Student: This site asks for two things at once: a binder must pair with an exposed strand whose side chains alternate between charged and greasy, and also cover a neighbouring patch where oily residues sit among acids and bases. The target is flagellar protein FlhE from Herbaspirillum, perhaps only one domain of it.
Target sequence: MRTALVATLGVALASAVSAQTRVDRTLSVPATGAPAIVSPHAAAVTPPPQSTAPAPPVPRGPSGSYAADAMGATILAKNADYETTFSIGTPVPPGASISNVSWRYGLSEKPVGFEAVLCWNNRQRCWNVTNNASGSTGAFNGKDAAQPFTLHYRVKGGGQLGPPARGEMNQVIVTYQLPG
Starting minibinder: GDNDEDGEINIELYHKPGDDGEEEYFLKFIYPLTEKSNSKRILRRVLKTGRAVLKLAGISEKDVERDDDVTPLLVSVTYKISKKNADKFKAATQ

Computed backbone of the complex, before any changes:
């Protein structure tokens, strides 16, 4: 009799949990019409590419980096906002310009309908990380490295998540350049 | 400043097992929203980009199912496509 209950839960879990998403290609294009960009060669199978927009090209000063770790939120409810703030624990010199951002996040189990974005400076610019629990991007290049990052989760739908998705330790690594 | 002109559309080709265990393929176009984003205007841009990319890859819109979604975090347009069309997209973006 308890075996029948376990088999029922197993069937329900198999129908939802075995839906592992595997990303085969990742690209990006400017939102403002980039006709030739839609057939790029170099970035098709790698982590999200560096922006094709001109990077700020003037690295006259030294480069630096910081790493920020933060425990991720536990997702309890669908249709709710969950946020992790990456505090900057090392002084970033004024005028430092981002040259790369790497991230890693984890959950005990990624729910169906999960969405995640990594954002700079109080959501002034964001990068979709829904299907990439780790990677790097040039999407923030040229932005002020002294502004913090946040990671935002949502799960589409309504009601409570069953079971909760427990957040793991998350990390962002920001590489920057100083002007001369 | 903080307008759509600085943003990028992410394009993801991914697959996962369907309810019957067969692999299902998806081509997804995603724009991360900011607080100043106009989601309806962004959806129109994402749709336009999606159609252009399908055409460049030789994927007929009649052969795909489309799902449009707007959440507080993202605008996304997802095309469920055949494995053959996924291979066309891979070849076109190599």
């Amino acid at each position: 009799m308890r075996t029948a209950l376990v088999a029922t839960l197993g069937v329900a879990l198999a129908s939802a949990v075995s839906a592992q998403t595997r990303v085969d290609r990742t690209l990006s294009v400017p939102a403002t019409g980039a006709p030739a960009i839609v057939s790029p060669h170099a970035a098709a199978v790698t982590p999200p590419p560096q922006s094709t927009a001109p990077a700020p090209p003037v690295p006259r000063g030294p480069s630096g980096s910081y790493a920020a770790d933060a425990m991720g939120a536990t997702i309890l409810a669908k249709n709710a906002d969950y946020e992790t703030t990456f505090s900057i624990g090392t002084p970033v010199p004024p005028g430092a310009s981002i040259s790369n951002v790497s991230w890693r996040y984890g959950l005990s189990e990624k729910p169906v309908g999960f969405e995640a974005v990594l954002c700079w400076n109080n959501r002034q610019r964001c990068w979709n990380v829904t299907n990439n629990a780790s990677g790097s991007t040039g999407a923030f290049n040229g932005k002020d490295a002294a502004q913090p990052f946040t990671l935002h989760y949502r799960v589409k739908g309504g009601g409570q998540l069953g079971p909760p998705a427990r957040g793991e330790m998350n990390q962002v690594i920001v590489t920057y350049q100083l002007p001369g | 400043g903080d307008n759509d002109e600085d943003g990028e559309i992410n394009i993801e080709l991914y697959h996962k097992p369907g309810d019957d265990g067969e692999e299902e393929y998806f081509l997804k176009f995603i724009y991360p929203l900011t607080e100043k984003s106009n989601s309806k205007r962004i959806l129109r841009r994402v749709l336009k980009t999606g159609r252009a990319v399908l055409k460049l890859a030789g994927i007929s819109e009649k052969d795909v199912e489309r799902d449009d979604d707007v959440t507080p975090l993202l605008v996304s347009v997802t095309y469920k496509i055949s494995k053959k069309n996924a291979d066309k997209f891979k070849a076109a973006t190599q």
How does the starting design meet that problem?

Tutor: Its first strand, from Ile9 to His15, pairs backbone to backbone with target residues Arg22 to Val29. Beyond that strand, its Leu73 and Leu74 cover target Glu115 and Val117, while Asp69 forms a salt bridge with target Lys156. The structures are computed models, and each change in binding is likewise a prediction, not a measurement. We compare each step with the parent sequence, the best design so far.

Student: Step 1 is I9N+P72W. Ile9 is on the first strand and Pro72 is in a loop. What happens?

Tutor: The pair is predicted to weaken binding greatly, so the parent sequence stays. Ile9 pairs with target Val29 and touches target Ala31; Asn9 keeps the pairing but loses Ala31, which may be part of the cost. Trp72 keeps Pro72's backbone hydrogen bond to target Arg123 and its contact with target Arg154, so its share is unclear.

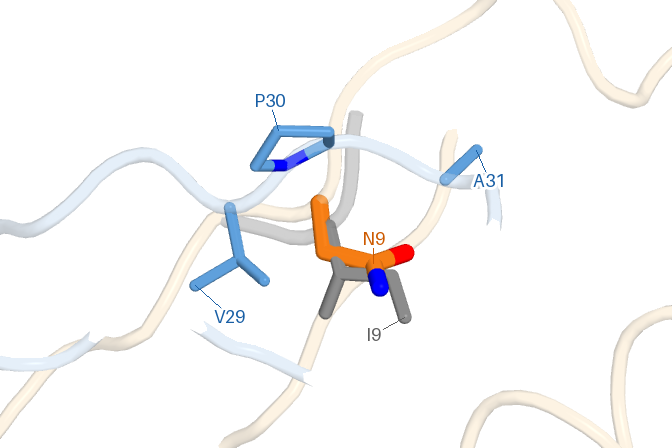
I9N, with the old side chain in gray, the new one in orange and target Val29, Pro30 and Ala31 in blue. In every panel, a dashed line is a polar contact in that particular model; the discussion ignores those that don't recur across predictions.

Student: Step 2 is E8N+L74E+K90Q, on the first strand, the fourth strand and the second helix.

Tutor: The modelled interface deteriorates badly, and the parent sequence is kept. Before the change, Glu8 hydrogen-bonds to target Ser28, Leu74 covers target Glu115, Val117 and Asn128, and Lys90 lies against target Asp24 and Arg25. Afterwards the model gives no dependable placement, so the new contacts can't be read. One likely problem is Glu74, which would bring a negative charge towards target Glu115.

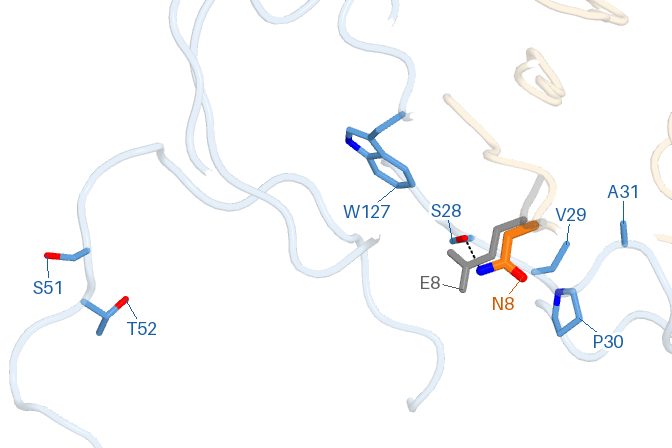
E8N beside target Ser28, Val29 and Trp127.

Student: Step 3 is D2E+D6S, both near the start of the chain.

Tutor: Predicted binding is essentially unchanged, and the parent sequence stays. Residue 2 has no steady target contact in either version. Asp6 only grazes target Arg125, and Ser6 only grazes target Thr32. With so little contact at stake, a flat result is unsurprising.

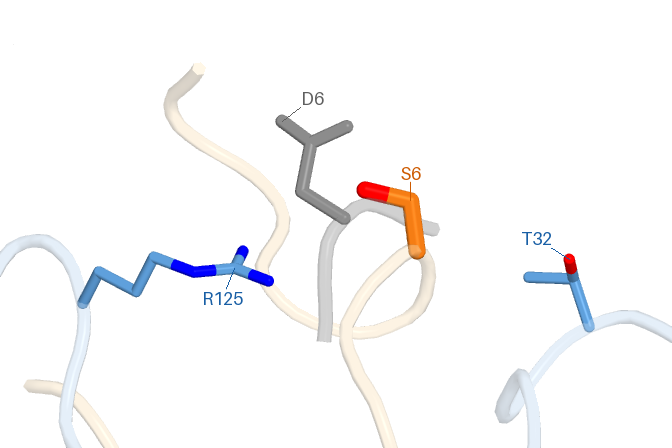
D6S near target Thr32 and Arg125.

Student: Step 4 is Y14E+L74H+F89V. Tyr14 is on the first strand, Leu74 on the fourth and Phe89 on the second helix.

Tutor: Together they are computed to be strongly unfavorable, so none is carried forward. Tyr14 rests on target Thr21 and Val23, Leu74 on Glu115, Val117 and Asn128, and Phe89 on Arg25 and Leu27. The new pose is too uncertain to interpret. Putting polar His in place of greasy Leu74 may contribute, but the three effects can't be separated.

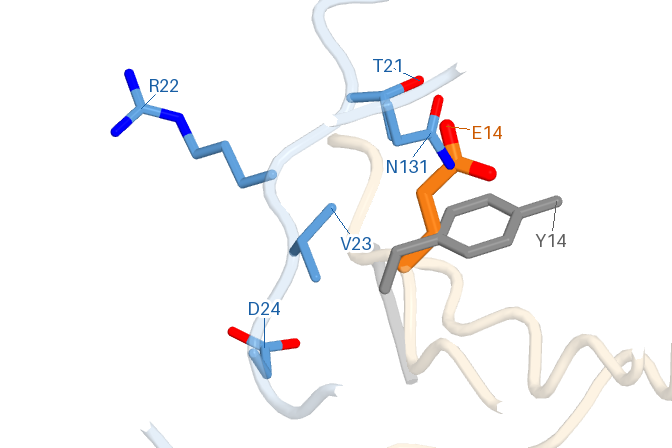
Y14E, laid onto the earlier design's pose, near target Thr21, Val23 and Asp24.

Student: Step 5 is I9L+Y31W+P72D, touching the first two strands and the loop at 72.

Tutor: This set is predicted to impair binding, and the parent sequence remains. Leu9 keeps the pairing with target Val29 and touches that residue, but loses Ala31. Trp31 still meets Ala31, as Tyr31 does. Asp72 gains a salt bridge with target Arg154 but gives up the backbone hydrogen bond to Arg123. Perhaps the new charge pair doesn't repay those losses.

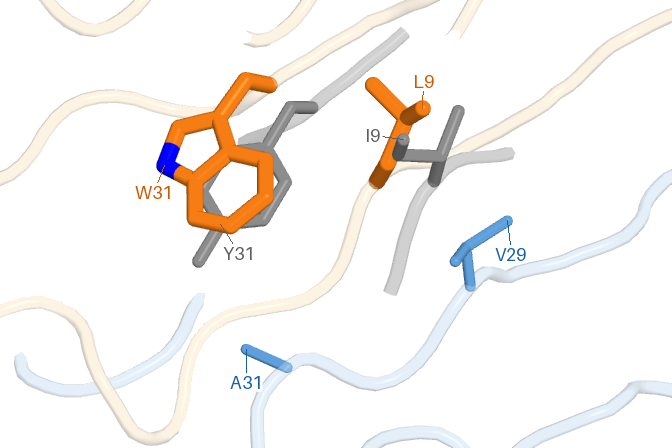
I9L and Y31W around target Val29 and Ala31.

Student: Step 6 is E5D+G7N+I11M, along the first loop and strand.

Tutor: The modelled interface neither gains nor loses appreciably, so the parent sequence stays. Asp5 loses Glu5's contact with target Thr32. Asn7 swaps Gly7's backbone pairing with target Ala31 for contact with Arg125 and a side-chain hydrogen bond to the backbone of Cys126. Met11 keeps the pairing with target Leu27 and its side-chain contact there, though not the one with Val29. Met is also greasy, which may be why it is tolerated.

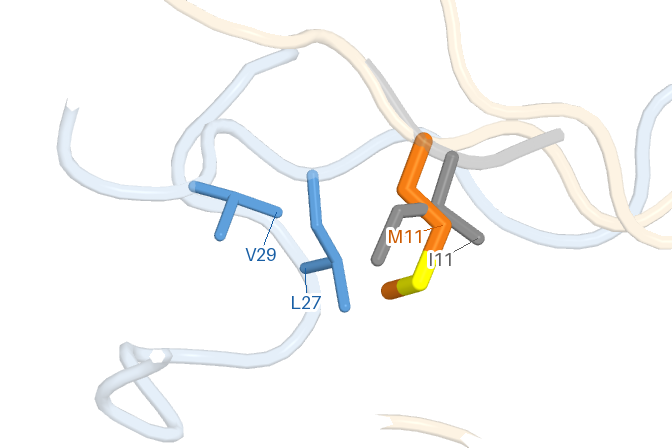
I11M against target Leu27 and Val29.

Student: Step 7 is N10V+L74E, on the first and fourth strands.

Tutor: The pair is predicted to weaken binding severely, and the parent sequence is retained. Asn10 touches target Trp127, and Leu74 covers Glu115, Val117 and Asn128. No reliable new pose emerges. Glu74 again risks repulsion from target Glu115, but N10V could also contribute.

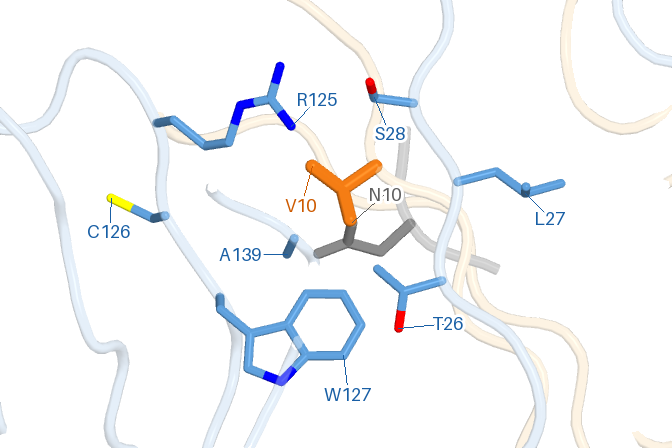
N10V near target Ser28, Cys126 and Trp127.

Student: Step 8 is I9Y+P72D+L73V, on the first strand and in the loop before the fourth.

Tutor: These replacements are computed to be very unfavorable, so the parent sequence stays. Leu73 spans target Glu115, Val117, His152, Tyr153 and Arg154, while Ile9 and Pro72 make the contacts described earlier. The model can't place the changed residues dependably. Val is smaller than Leu and may cover less of that patch, but Tyr9 and Asp72 are equally open to blame.

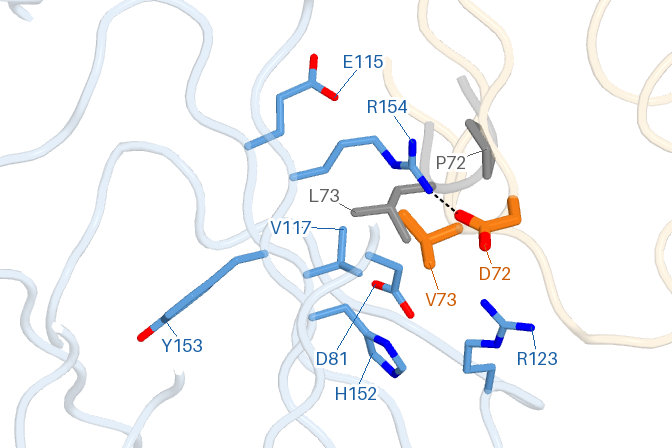
L73V and P72D near target Val117, Arg123, Tyr153 and Arg154.

Student: Step 9 is E8Y+H15R+K16E, all on the first strand.

Tutor: The set is predicted to strengthen binding, and all three replacements enter the parent sequence. Tyr8 gives up Glu8's hydrogen bond to target Ser28 but reaches Val29, Pro30, Ala53, Pro54 and Trp127. Arg15 keeps the pairing with target Arg22 and forms a salt bridge with Asp24, despite its like charge near Arg22. Glu16 hydrogen-bonds to target Thr21, which Lys16 only grazes. Tyr8's large aromatic ring may help, though the step doesn't isolate it.

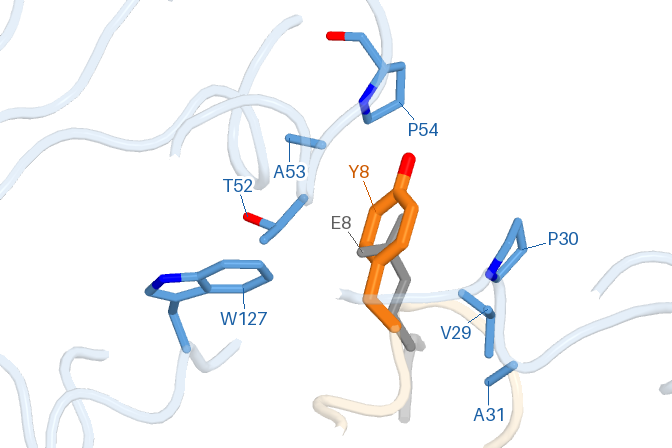
E8Y among target Val29, Pro30, Pro54 and Trp127.

Student: Step 10 is Y8V+I11F+A91L, with the first two on the strand and the third on the second helix.

Tutor: The modelled interface deteriorates, so Tyr8, Ile11 and Ala91 stay. Val8 still touches target Val29 and Trp127 and gains Ser28, but loses Pro30, Ala53 and Pro54, plausibly because it is smaller. Phe11 keeps its pairing and contacts with target Leu27 and Val29, and adds Ser28. Residue 91 has no steady target contact either way.

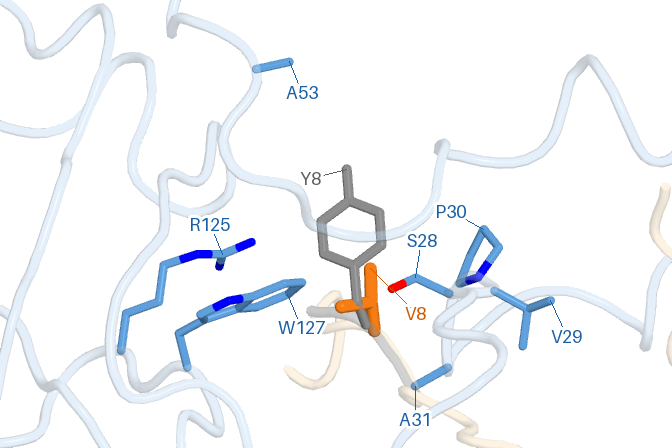
Y8V near target Ser28, Val29, Pro30 and Trp127.

Student: Step 11 is R45L+L56G+P72V, two positions on the first helix and one in the loop.

Tutor: Little changes in predicted binding, and the parent sequence is kept. Leu45 settles against target Ala31, which Arg45 only brushes. Position 56 has no steady target contact before or after. Val72 preserves both the backbone hydrogen bond to target Arg123 and the contact with Arg154, which may explain why it is tolerated.

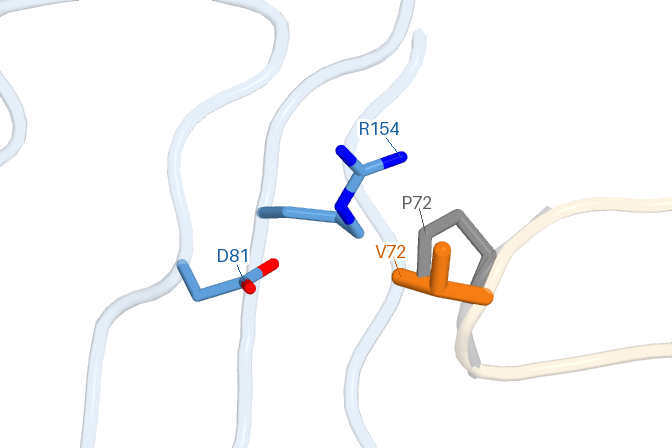
P72V beside target Asp81 and Arg154.

Student: Step 12 is I9A+D69A, on the first and third strands.

Tutor: This pair is predicted to impair binding, so neither replacement is kept. Ala9 retains the backbone pairing with target Val29 but loses contact with Ala31. Ala69 removes the salt bridge with target Lys156, along with a like charge near Glu115. Either loss could matter, and the step can't divide the blame.

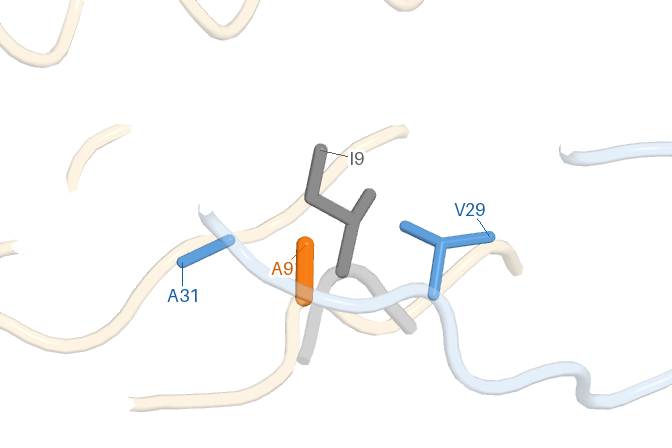
I9A near target Val29 and Ala31.

Student: Step 13 is L73T+Q94E, in the loop and at the chain's end.

Tutor: The modelled interface deteriorates markedly, and the parent sequence stays. Of Leu73's five target partners, Thr73 keeps only Val117. Nearby, the binder's Thr71 also loses its contacts with target Glu115 and Lys156. Glu94 gains a salt bridge with target Arg25 but loses Gln94's backbone pairing with target Ala43. Thr's smaller, more polar side chain may suit the patch poorly.

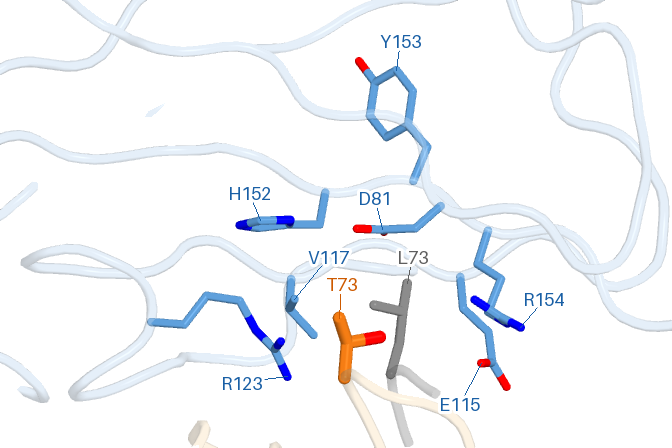
L73T near target Glu115, Val117, His152 and Tyr153.

Student: Step 14 is E12D+Y14T+R15H, all on the first strand.

Tutor: Predicted binding holds level, so the parent sequence doesn't change. Asp12 hydrogen-bonds to target Thr26 instead of Asn131. Thr14 still touches target Thr21 and Val23. His15 keeps the pairing with Arg22 and a hydrogen bond to Asp24, though it loses Arg15's salt bridge. Enough contact may survive to balance the losses.

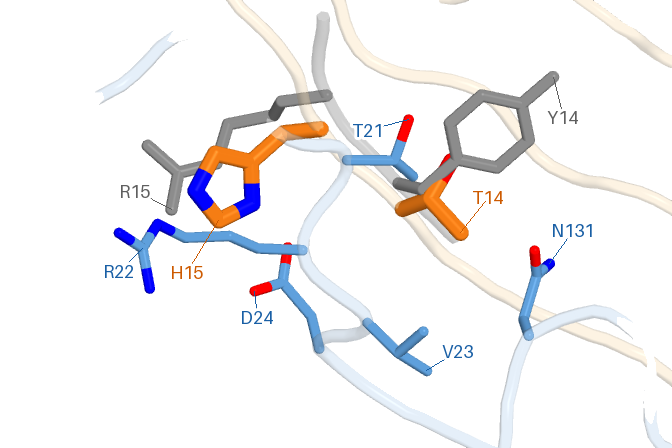
R15H and Y14T near target Thr21, Arg22, Val23 and Asp24.

Student: Step 15 is K48R+L73V, on the first helix and in the loop.

Tutor: The pair is computed to be unfavorable, and the parent sequence remains. Arg48 gains contact with target Pro35, where Lys48 has no steady partner. Val73 still meets target Glu115, Val117 and Arg154 but loses His152 and Tyr153. Its smaller size is a plausible reason, though K48R changes at the same time.

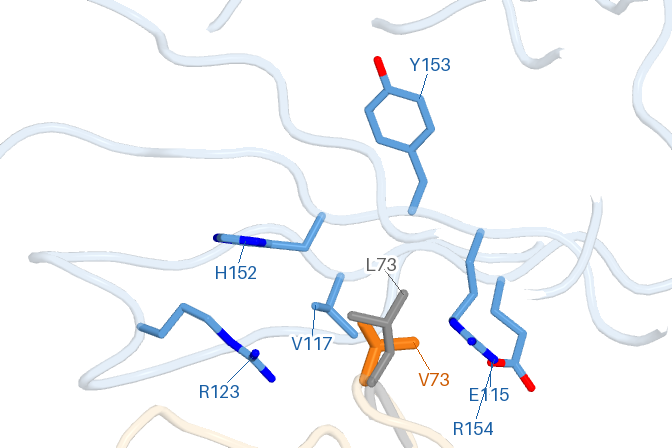
L73V near target Val117, His152, Tyr153 and Arg154.

Student: Step 16 is N10Q+T49I, on the first strand and the first helix.

Tutor: The modelled interface improves greatly, and both replacements join the parent sequence. Asn10 only skims target Leu27, Ser28, Trp127 and Asn128. Gln10 rests firmly on Trp127 and Asn128, and its side chain hydrogen-bonds to the backbone of Asn128. Ile49 makes steady contact with target Pro35, which Thr49 merely grazes. Gln's extra length and Ile's greasiness may both help, but their shares are unknown.

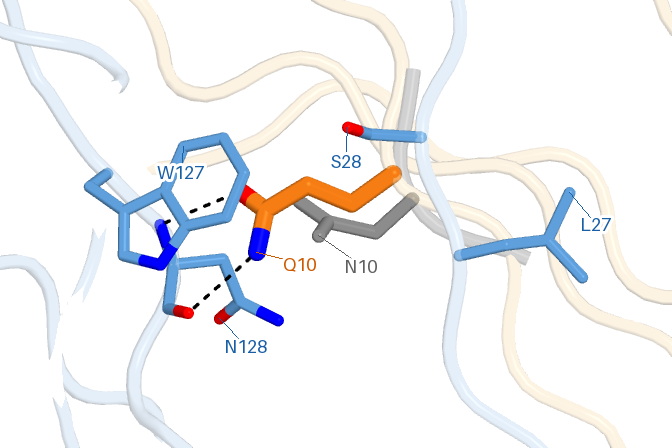
N10Q near target Leu27, Ser28, Trp127 and Asn128.

Student: Step 17 is I9H+E16K, near the two ends of the first strand.

Tutor: The prediction is close to neutral, so the parent sequence stays. His9 keeps both the pairing with target Val29 and the contact with Ala31, which may be why it is tolerated. Lys16 still touches target Thr21 but loses Glu16's hydrogen bond.

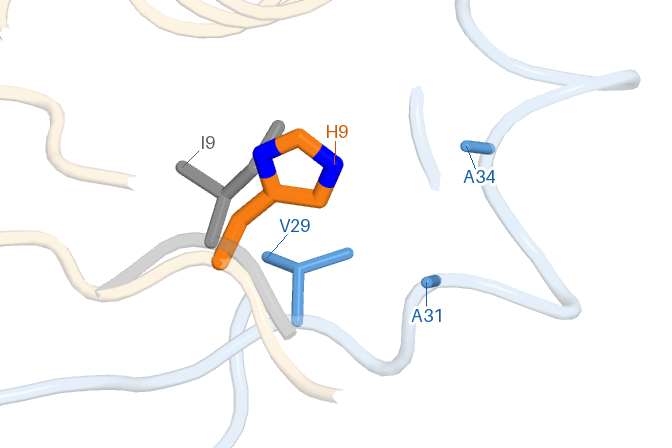
I9H, with the old binder laid onto the new pose, near target Val29, Ala31 and Ala34.

Student: Step 18 is L13V+Y14H+E35D, two positions on the first strand and one in a loop.

Tutor: No clear change in binding is predicted, and the parent sequence is kept. Val13 retains the pairing with target Asp24 and Arg25 but touches only Arg25 with its side chain. His14 still covers target Thr21 and Val23. Asp35 keeps the backbone pairing with target Arg123 but loses the other contact there. The surviving pairing may cushion these changes.

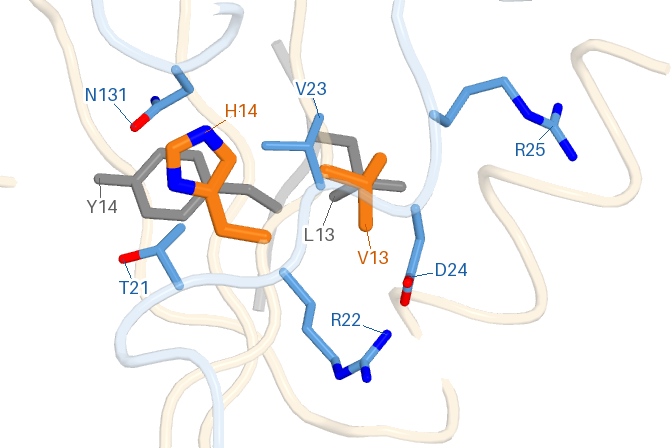
L13V and Y14H near target Thr21, Val23, Asp24 and Arg25.

Student: Which design is the overall best, then?

Tutor: It is the parent sequence from step 16, carrying E8Y+N10Q+H15R+K16E+T49I. It is predicted to bind far better than the starting design, though whether it really binds is unknown.
Final binder: GDNDEDGYIQIELYREPGDDGEEEYFLKFIYPLTEKSNSKRILRRVLKIGRAVLKLAGISEKDVERDDDVTPLLVSVTYKISKKNADKFKAATQ

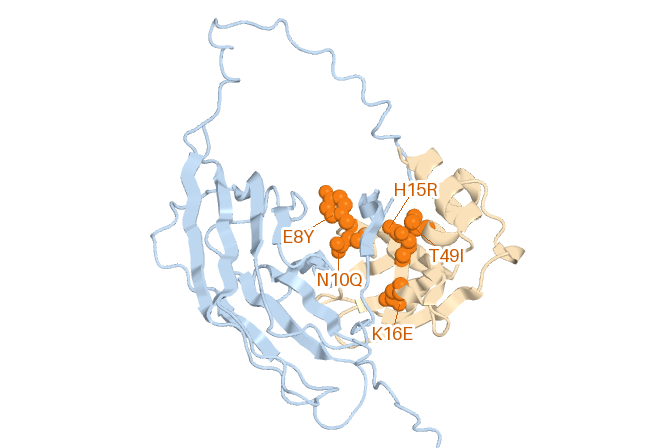
The whole final complex, with the target in pale blue, the binder in pale orange and the side chains that differ from the start as orange spheres.

Student: What does this target want from a binder?

Tutor: The predictions favor a first strand that keeps its backbone pairing with target Arg22 to Val29. At position 8, they favor a large aromatic side chain over target Val29, Pro30 and Trp127. At 10, they favor a longer polar one that reaches Trp127 and Asn128, and at 49 a greasy one against Pro35. These gains come from joint replacements, so the credit stays shared.

Position 9 does best when it keeps touching target Ala31: Ile and His do so, while Asn, Leu and Ala lose that contact in steps that fare worse. Position 73 favors Leu, since every step with Val or Thr there is unfavorable. Leu also looks best at 74, where Glu and His appear only in steps that fail badly, and an acid facing target Glu115 is a particular risk. Keeping Asp69 opposite Lys156 seems prudent, though its loss is tested only alongside I9A.

Other positions are more forgiving. Met at 11, Val at 13, Thr or His at 14, His at 15, Lys at 16 and Val at 72 all appear in steps with little predicted change. Asp at 72 appears only in unfavorable steps, so it is best avoided, though it never appears alone.